Engineer: The target is an adhesin domain-containing protein from Pseudidiomarina, possibly just one domain of it: MSRQQFVWTTALLLIGSVTLASLPFTASAADKEKRVEATYEVNSDTNLYIESGVGTIHFHRHDSNEVIVKLRATADDDNFWKNGSLDKVELVAEQRGDKLRLEVPEQDDIELDWDITLPRLATVKAELGVGEIKGELYAADLSMQLGIGEVDLTIFGDVKSVDAEVGIGETRITGLDNSQSERAFISSNSQGQGSGSARVEIETGIGEIRIEIKD

The starting design is a 64-residue minibinder: DKTLVEQVDDLHKSQGHDRVFLRYAKKWINKQYERYKDDPEKKEKVENLEYFLRLIDKFQKELQ

Co-folded model of the target and the binder:
């Protein structure tokens, strides 16, 4: 066996052990907080879908072929009868083909704060009931829906179009030369056009949408 | 198709028994109310925000 074959064999074993480093840290729960961490292998064809109830979805960029999820669950336990609600919090991931779907099925009376670090993907879709969607993303087909709260995103790269709509509140798009804002009776809509291929669609019922396009 | 105001109302009705939801909804709606409350050009927005704040207060009292 040559020295080069030995080096490659050793490298494969180290790569195998790296996949074990994605084990979630299931903390001994403080009574009011639980943390979950997970890592998913992805590529540029991946479609990410996140669904959450109340809290924050905060996006960060990196260039590794991984989606890294750090989830912080906080209980409002004025009612001691719900003492086990944090114990039911579980990050459920379905990864099938190009689809990666993330959700927490049991989150009644729970605030969820997501920190999601991701590379360039084909699609990112997020649905949030109440709270904030914020951070930085590479250009992709983006769909963000928020019932009540604020969207504050910086998107890096070229996009084809951005469409932001709020039922009650304000919208603002910056970083595109060809953008327009319209005010209907109580709603606001902003649209922008670019030279890329990605479509960005963001809707909020009550609140604010701020989108900045950067190179 | 439903208006965005009707969509928010539907969401609120479906979550109106969740104390965390109601507290956060009140926080975020009140932030928009405070932004516009003294702007005479935003009177319609303020009236709708006041409606939702009253609805949230009603649901919070029902949970006590």
């Amino acid at each position: 066996m040559s020295r080069q074959q030995f080096v490659w064999t050793t490298a494969l074993l180290l790569i195998g052990s790296v996949t074990l480093a994605s084990l979630p840290f299931t903390a001994s729960a403080a009574d009011k907080e639980k943390r979950v961490e997970a890592t998913y292998e992805v590529n540029s064809d991946t479609n990410l879908y996140i669904e959450s109830g109340v809290g924050t979805i905060h996006f960060h960029r990196h260039d590794s072929n991984e989606v890294i999820v750090k989830l912080r669950a906080t209980a409002d336990d004025d009612n001691f009868w719900k003492n086990g609600s944090l114990d039911k919090v579980e990050l459920v991931a379905e990864q099938r083909g190009d689809k990666l779907r993330l959700e927490v099925p049991e989150q009644d009376d729970i605030e969820l704060d997501w920190d999601i670090t991701l590379p360039r993907l084909a699609t990112v879709k997020a649905e949030l009931g109440v709270g904030e969607i914020k951070g930085e993303l590479y250009a992709a087909d983006l769909s963000m829906q928020l019932g009540i709260g604020e969207v504050d995103l910086t998107i890096f790269g070229d996009v084809k179009s951005v469409d932001a709509e709020v039922g009650i509140g304000e919208t603002r798009i910056t970083g595109l030369d060809n953008s327009q804002s319209e005010r209907a009776f109580i709603s606001s809509n902003s649209q922008g056009q670019g030279s890329g291929s990605a479509r960005v669609e963001i809707e909020t019922g009550i609140g604010e949408i701020r989108i900045e396009i950067k190179d | 198709d439903k208006t965005l105001v009707e969509q928010v109302d539907d969401l609120h009705k479906s979550q109106g028994h969740d104390r965390v939801f109601l507290r956060y909804a009140k926080k975020w709606i009140n932030k928009q109310y405070e932004r516009y409350k003294d702007d005479p050009e935003k009177k319609e927005k303020v009236e709708n925000l006041e409606y939702f704040l009253r609805l949230i207060d009603k649901f919070q009292k029902e949970l006590q």

What does the site look like?

Analyst: Three binder helices meet a set of target loops and strands where glycines lie among Val54, Val130, Ile148, Ile168 and Ile206. Around this nonpolar patch, the target presents acidic residues such as Asp109, Glu150 and Glu170. Nothing here is measured in a lab: structures and outcomes alike come from computational prediction.

Engineer: With the starting design as the baseline, what does Val5Tyr do in the binder's first helix?

Analyst: It is expected to hurt. Val5 rests against target Ile168, whereas the mutant cannot be placed on the target with confidence. A large aromatic ring may not fit where the compact valine does.

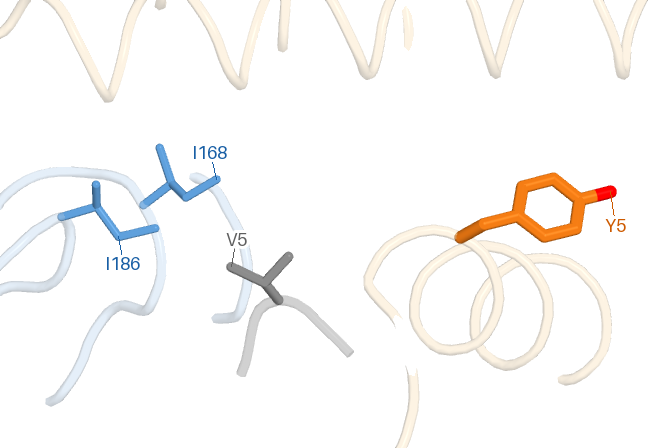
Val5Tyr overlaid on the baseline pose, with the old side chain gray, the new one orange, and target Ile168 and Ile186 blue. Dashes in these pictures mark polar contacts in a single prediction; the text goes by what most predictions agree on, which may be fewer bonds.

Engineer: What about Tyr24Val, in the second helix?

Analyst: The modelled interface improves greatly, and this mutant becomes the baseline. Tyrosine contacts target Val54 and Glu111, hydrogen bonding to the latter. Valine gives up that bond and lies against target Val54 and Val130, while binder Leu4 and Val5 gain contacts with target Glu203 and Gly167, respectively. A smaller, nonpolar side chain probably suits the two target valines and lets the binder settle.

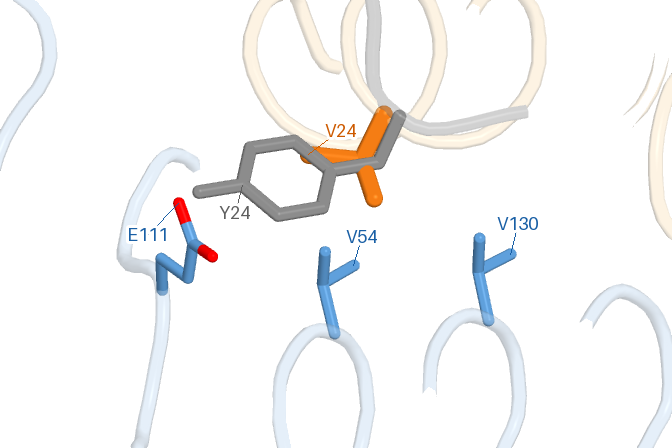
Tyr24Val with target Val54, Glu111 and Val130.

Engineer: And Val24Ala at the same position?

Analyst: That mutant is predicted to bind far more weakly, so valine stays. Where valine meets target Val54 and Val130, alanine yields no reliable pose. The position seems to need intermediate bulk, with alanine too short to reach and tyrosine too large.

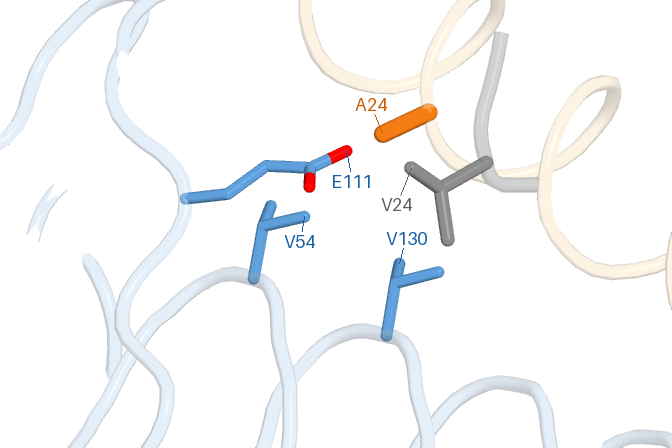
Val24Ala with target Val54, Glu111 and Val130.

Engineer: How does His17Lys fare, in the loop after the first helix?

Analyst: The modelled interface deteriorates sharply. Both side chains only graze target Asp109, so local contacts don't explain it. Elsewhere, binder Val5, Ile29 and Asn48 lose contact with target Gly167, Ile206 and Ile168, respectively. Adding positive charge near an acidic loop is not automatically useful.

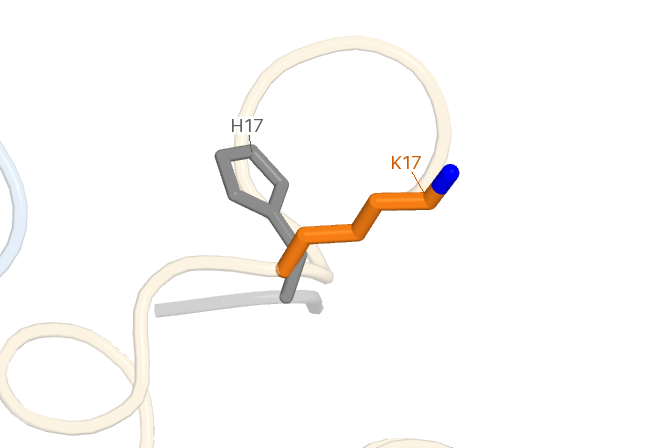
His17Lys, with no target residue near enough to draw.

Engineer: What happens with Lys45Ser, in the third helix?

Analyst: It is expected to hurt considerably. Lysine lies along target Ile168 and Ile186 and forms a salt bridge with Glu170, although the target's Arg183 is close. Serine only brushes the isoleucines and has no charge. Losing both the long hydrocarbon stem and the salt bridge probably outweighs any relief from repulsion.

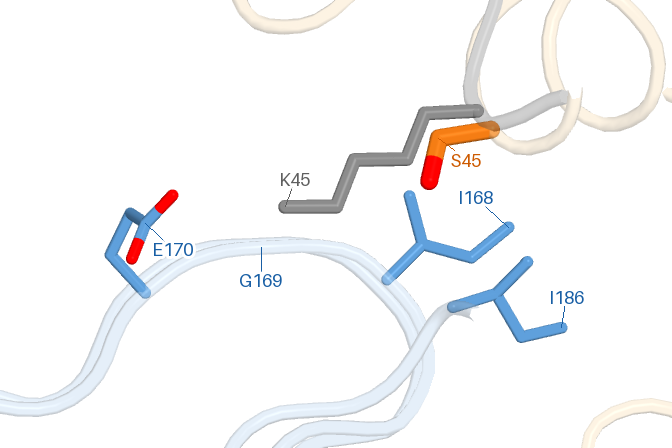
Lys45Ser with target Ile168, Gly169, Glu170 and Ile186.

Engineer: And Leu4Tyr, near the start of the first helix?

Analyst: Predicted binding is much weaker. Leucine sits against target Glu165, Val166, Gly167 and Glu203, but the mutant has no dependable placement. A rigid ring may match that surface less well than a branched aliphatic side chain.

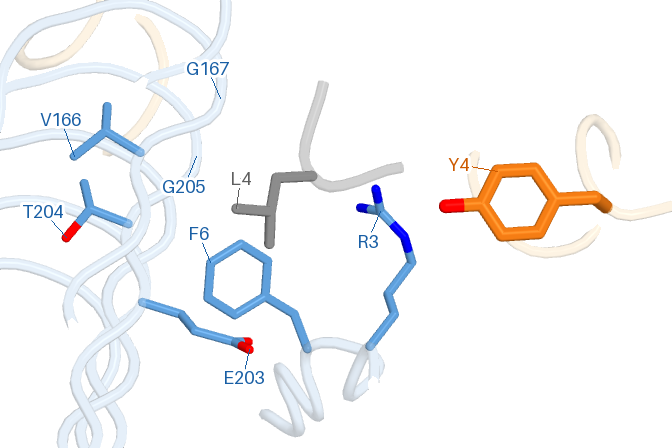
Leu4Tyr overlaid on the baseline pose, near target Val166, Gly167, Glu203 and Gly205.

Engineer: What does Gln7Gly do, a turn further along?

Analyst: The modelled interface deteriorates markedly. Neither residue keeps a steady contact with the target, yet the pose shifts: binder Leu4 leaves target Glu165, Val166 and Gly167 and meets Ile186. Glycine tends to loosen helices, which could explain this indirect effect.

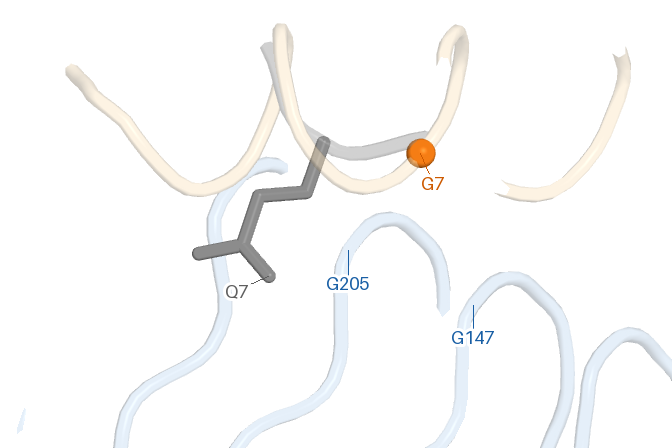
Gln7Gly, with the baseline binder overlaid on the mutant's pose, near target Gly147 and Gly205.

Engineer: How about Lys2Glu, at the binder's N-terminal end?

Analyst: This mutation is expected to hurt a great deal. Lys2 has no persistent target partner, so direct contacts don't explain why the mutant's pose is uncertain. One possibility is that the charge reversal makes the binder less compatible with an acidic site.

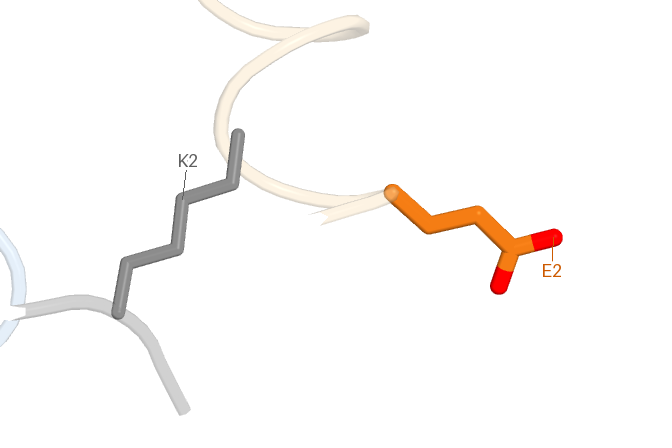
Lys2Glu overlaid on the baseline pose, with no target residue near enough to draw.

Engineer: What comes of Leu11Met, in the first helix?

Analyst: The mutant is predicted to bind much more weakly. Leucine only skims target Gly129, Gly147 and Ile148, while methionine makes fuller contact with both glycines. The contacts don't account for the result, and touching more of the target is no guarantee of improvement.

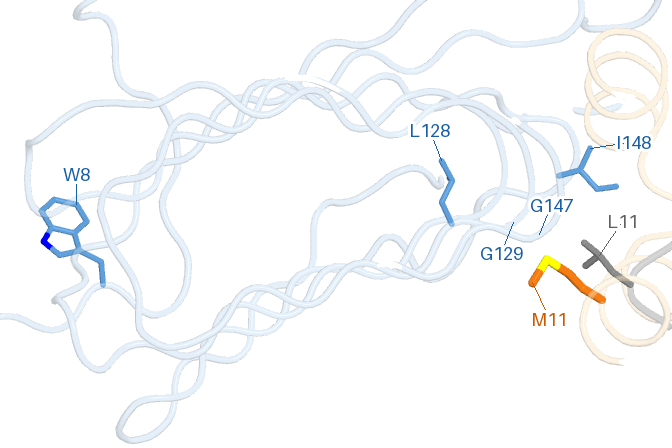
Leu11Met with target Leu128, Gly129, Gly147 and Ile148.

Engineer: Back at position 4, what does Leu4Phe do?

Analyst: It is expected to hurt substantially. Phenylalanine touches the same target residues as leucine: Glu165, Val166, Gly167 and Glu203. Among the changes elsewhere, binder Asp18 stops packing against target Asp109, and binder Arg35 approaches the like-charged target Arg210. The ring may be accommodated only at a cost to the overall fit.

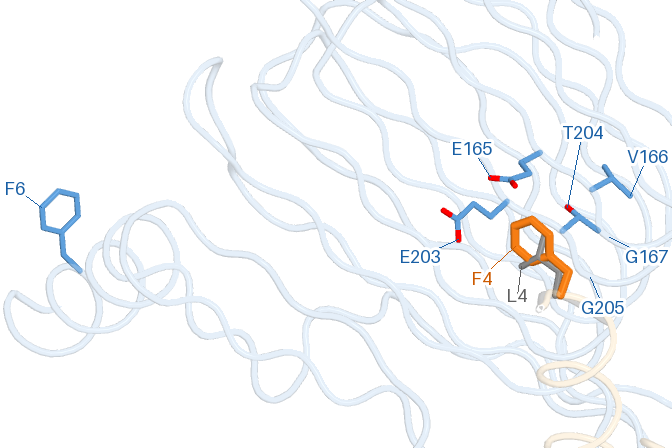
Leu4Phe with target Glu165, Val166, Gly167 and Glu203.

Engineer: And Leu49Gly, in the third helix?

Analyst: The modelled interface deteriorates severely. Leucine covers target Ile168, and with glycine no trustworthy pose emerges. Removing the side chain probably costs hydrophobic contact and may also destabilize the helix.

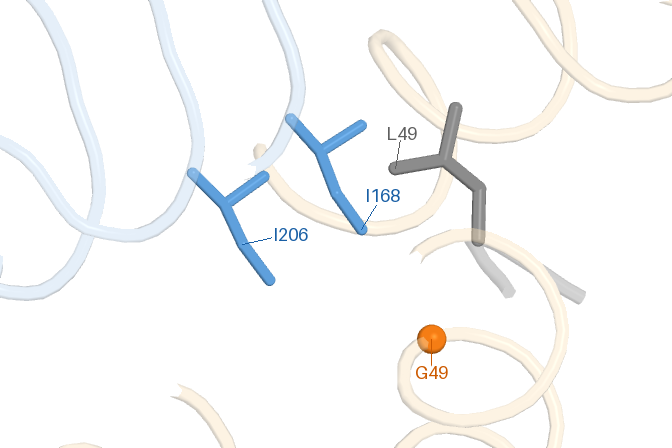
Leu49Gly with target Ile168 and Ile206.

Engineer: What about Gln15Asn, late in the first helix?

Analyst: Far weaker binding is predicted. Gln15 has no consistent target contact, so the interface offers no clear reason why the mutant cannot be placed reliably. Asparagine is less favorable in helices than glutamine, which might contribute.

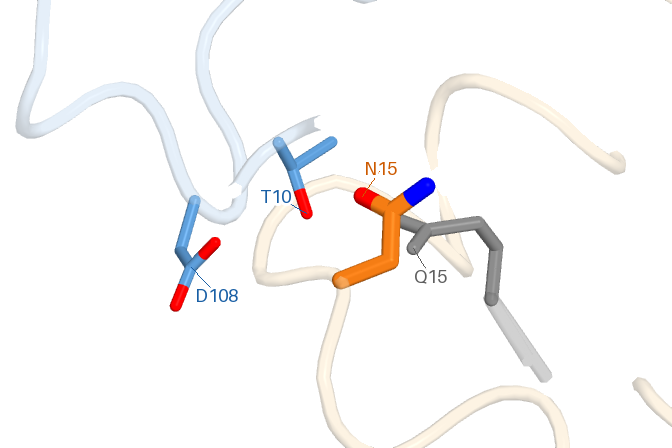
Gln15Asn overlaid on the baseline pose, near target Thr10 and Asp108.

Engineer: How does Leu4Arg compare with the baseline?

Analyst: It is expected to hurt badly. Leucine's partners include target Glu165 and Glu203, which could in principle attract arginine, yet no convincing pose results. Together with tyrosine and phenylalanine, this suggests that the spot favors leucine's size and aliphatic shape.

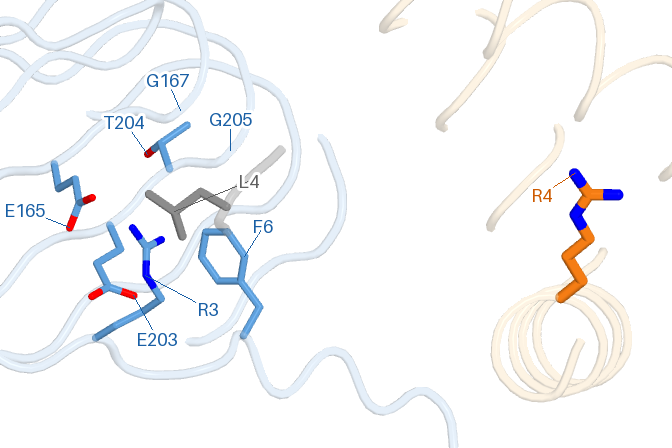
Leu4Arg overlaid on the baseline pose, near target Glu165, Gly167 and Glu203.

Engineer: What does Ala25Val do, in the second helix?

Analyst: The modelled interface deteriorates greatly. Alanine sits against target Val130, while the valine mutant's placement is unresolved. There may be room for only a methyl group here.

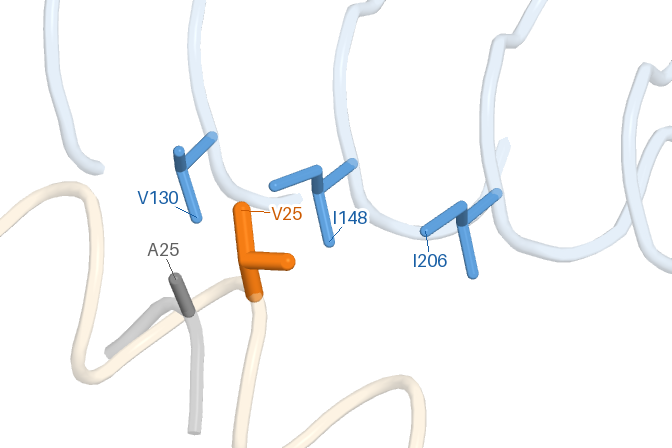
Ala25Val overlaid on the baseline pose, near target Val130, Ile148 and Ile206.

Engineer: And His12Ile, in the first helix?

Analyst: The mutant is predicted to bind far more tightly and becomes the baseline, keeping Val24. Both residues contact target Ile148, but isoleucine is probably the better nonpolar partner. Binder His17 also gains a hydrogen bond to target Asp108, and binder Leu49 reaches target Ile206. Some contacts go, including a salt bridge from binder Arg23 to target Glu111.

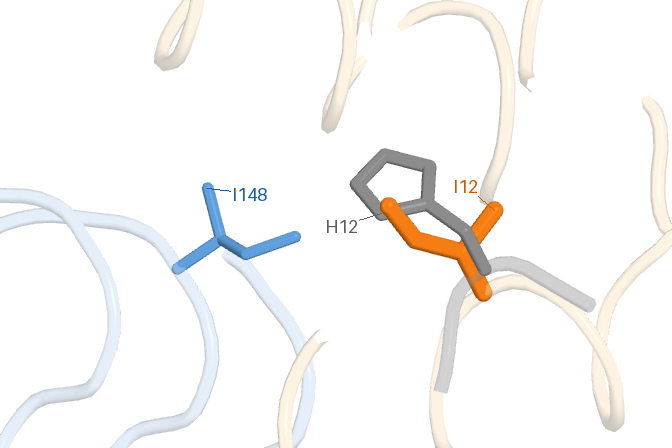
His12Ile with target Ile148.

Engineer: What about Val8Leu, a turn earlier?

Analyst: It is expected to hurt, so valine stays. Valine nestles against target Ile148, Gly205 and Ile206, and leucine keeps these while adding Gly147. No lost contact explains the result, though the longer side chain may crowd a space that valine already fills.

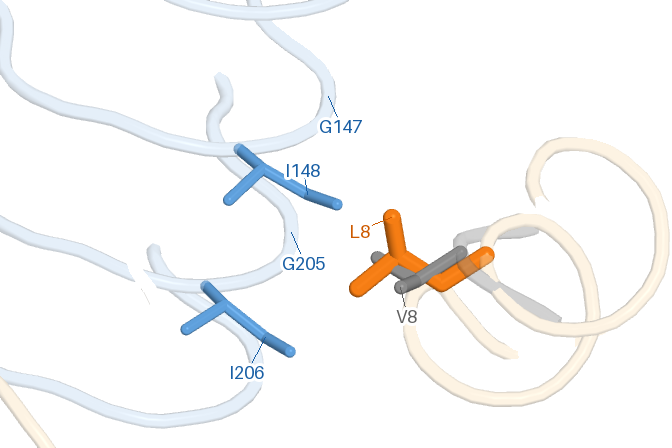
Val8Leu with target Gly147, Ile148, Gly205 and Ile206.

Engineer: Which design ranks best overall?

Analyst: The one carrying Tyr24Val and His12Ile, which has a confident modelled interface and is predicted to bind far more tightly than the start. Its sequence is: DKTLVEQVDDLIKSQGHDRVFLRVAKKWINKQYERYKDDPEKKEKVENLEYFLRLIDKFQKELQ

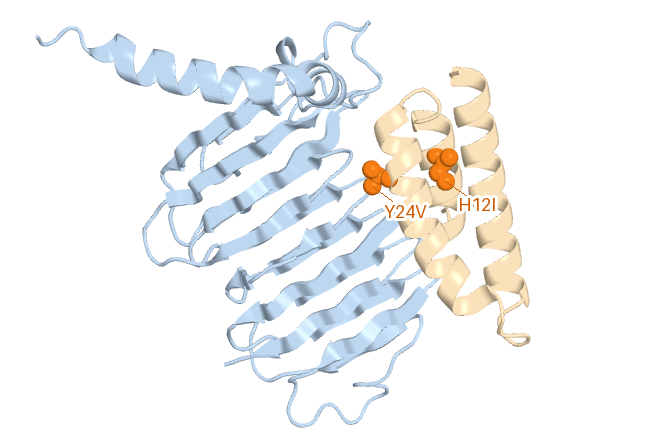
The whole final complex, with the target pale blue, the binder pale orange, and the side chains from His12Ile and Tyr24Val as orange spheres.

Engineer: So what does this target want from a binder?

Analyst: The predictions favor nonpolar side chains closely sized to its glycine-rich patch. On the binder's first helix, that means Leu4 by target Val166 and Gly167, Val5 on target Ile168, and Val8 and Ile12 on target Ile148. On the second, they favor a medium-sized Val24 and a small Ala25 against target Val130. On the third, the long Lys45 and hydrophobic Leu49 cover target Ile168.

Binder Phe21, Trp28, Ile29 and Phe52 add packing, while binder Lys31 and Arg35 pair with target Glu150 and Glu208, although no mutant tests these positions.

The predictions disfavor the aromatic replacements at binder positions 4, 5 and 24, arginine at 4, extra bulk at 8 and 25, and very short side chains at 24, 45 and 49. They also favor keeping binder Lys2, Gln7, Leu11, Gln15 and His17, where mutations are expected to hurt even when direct contact is slight or absent.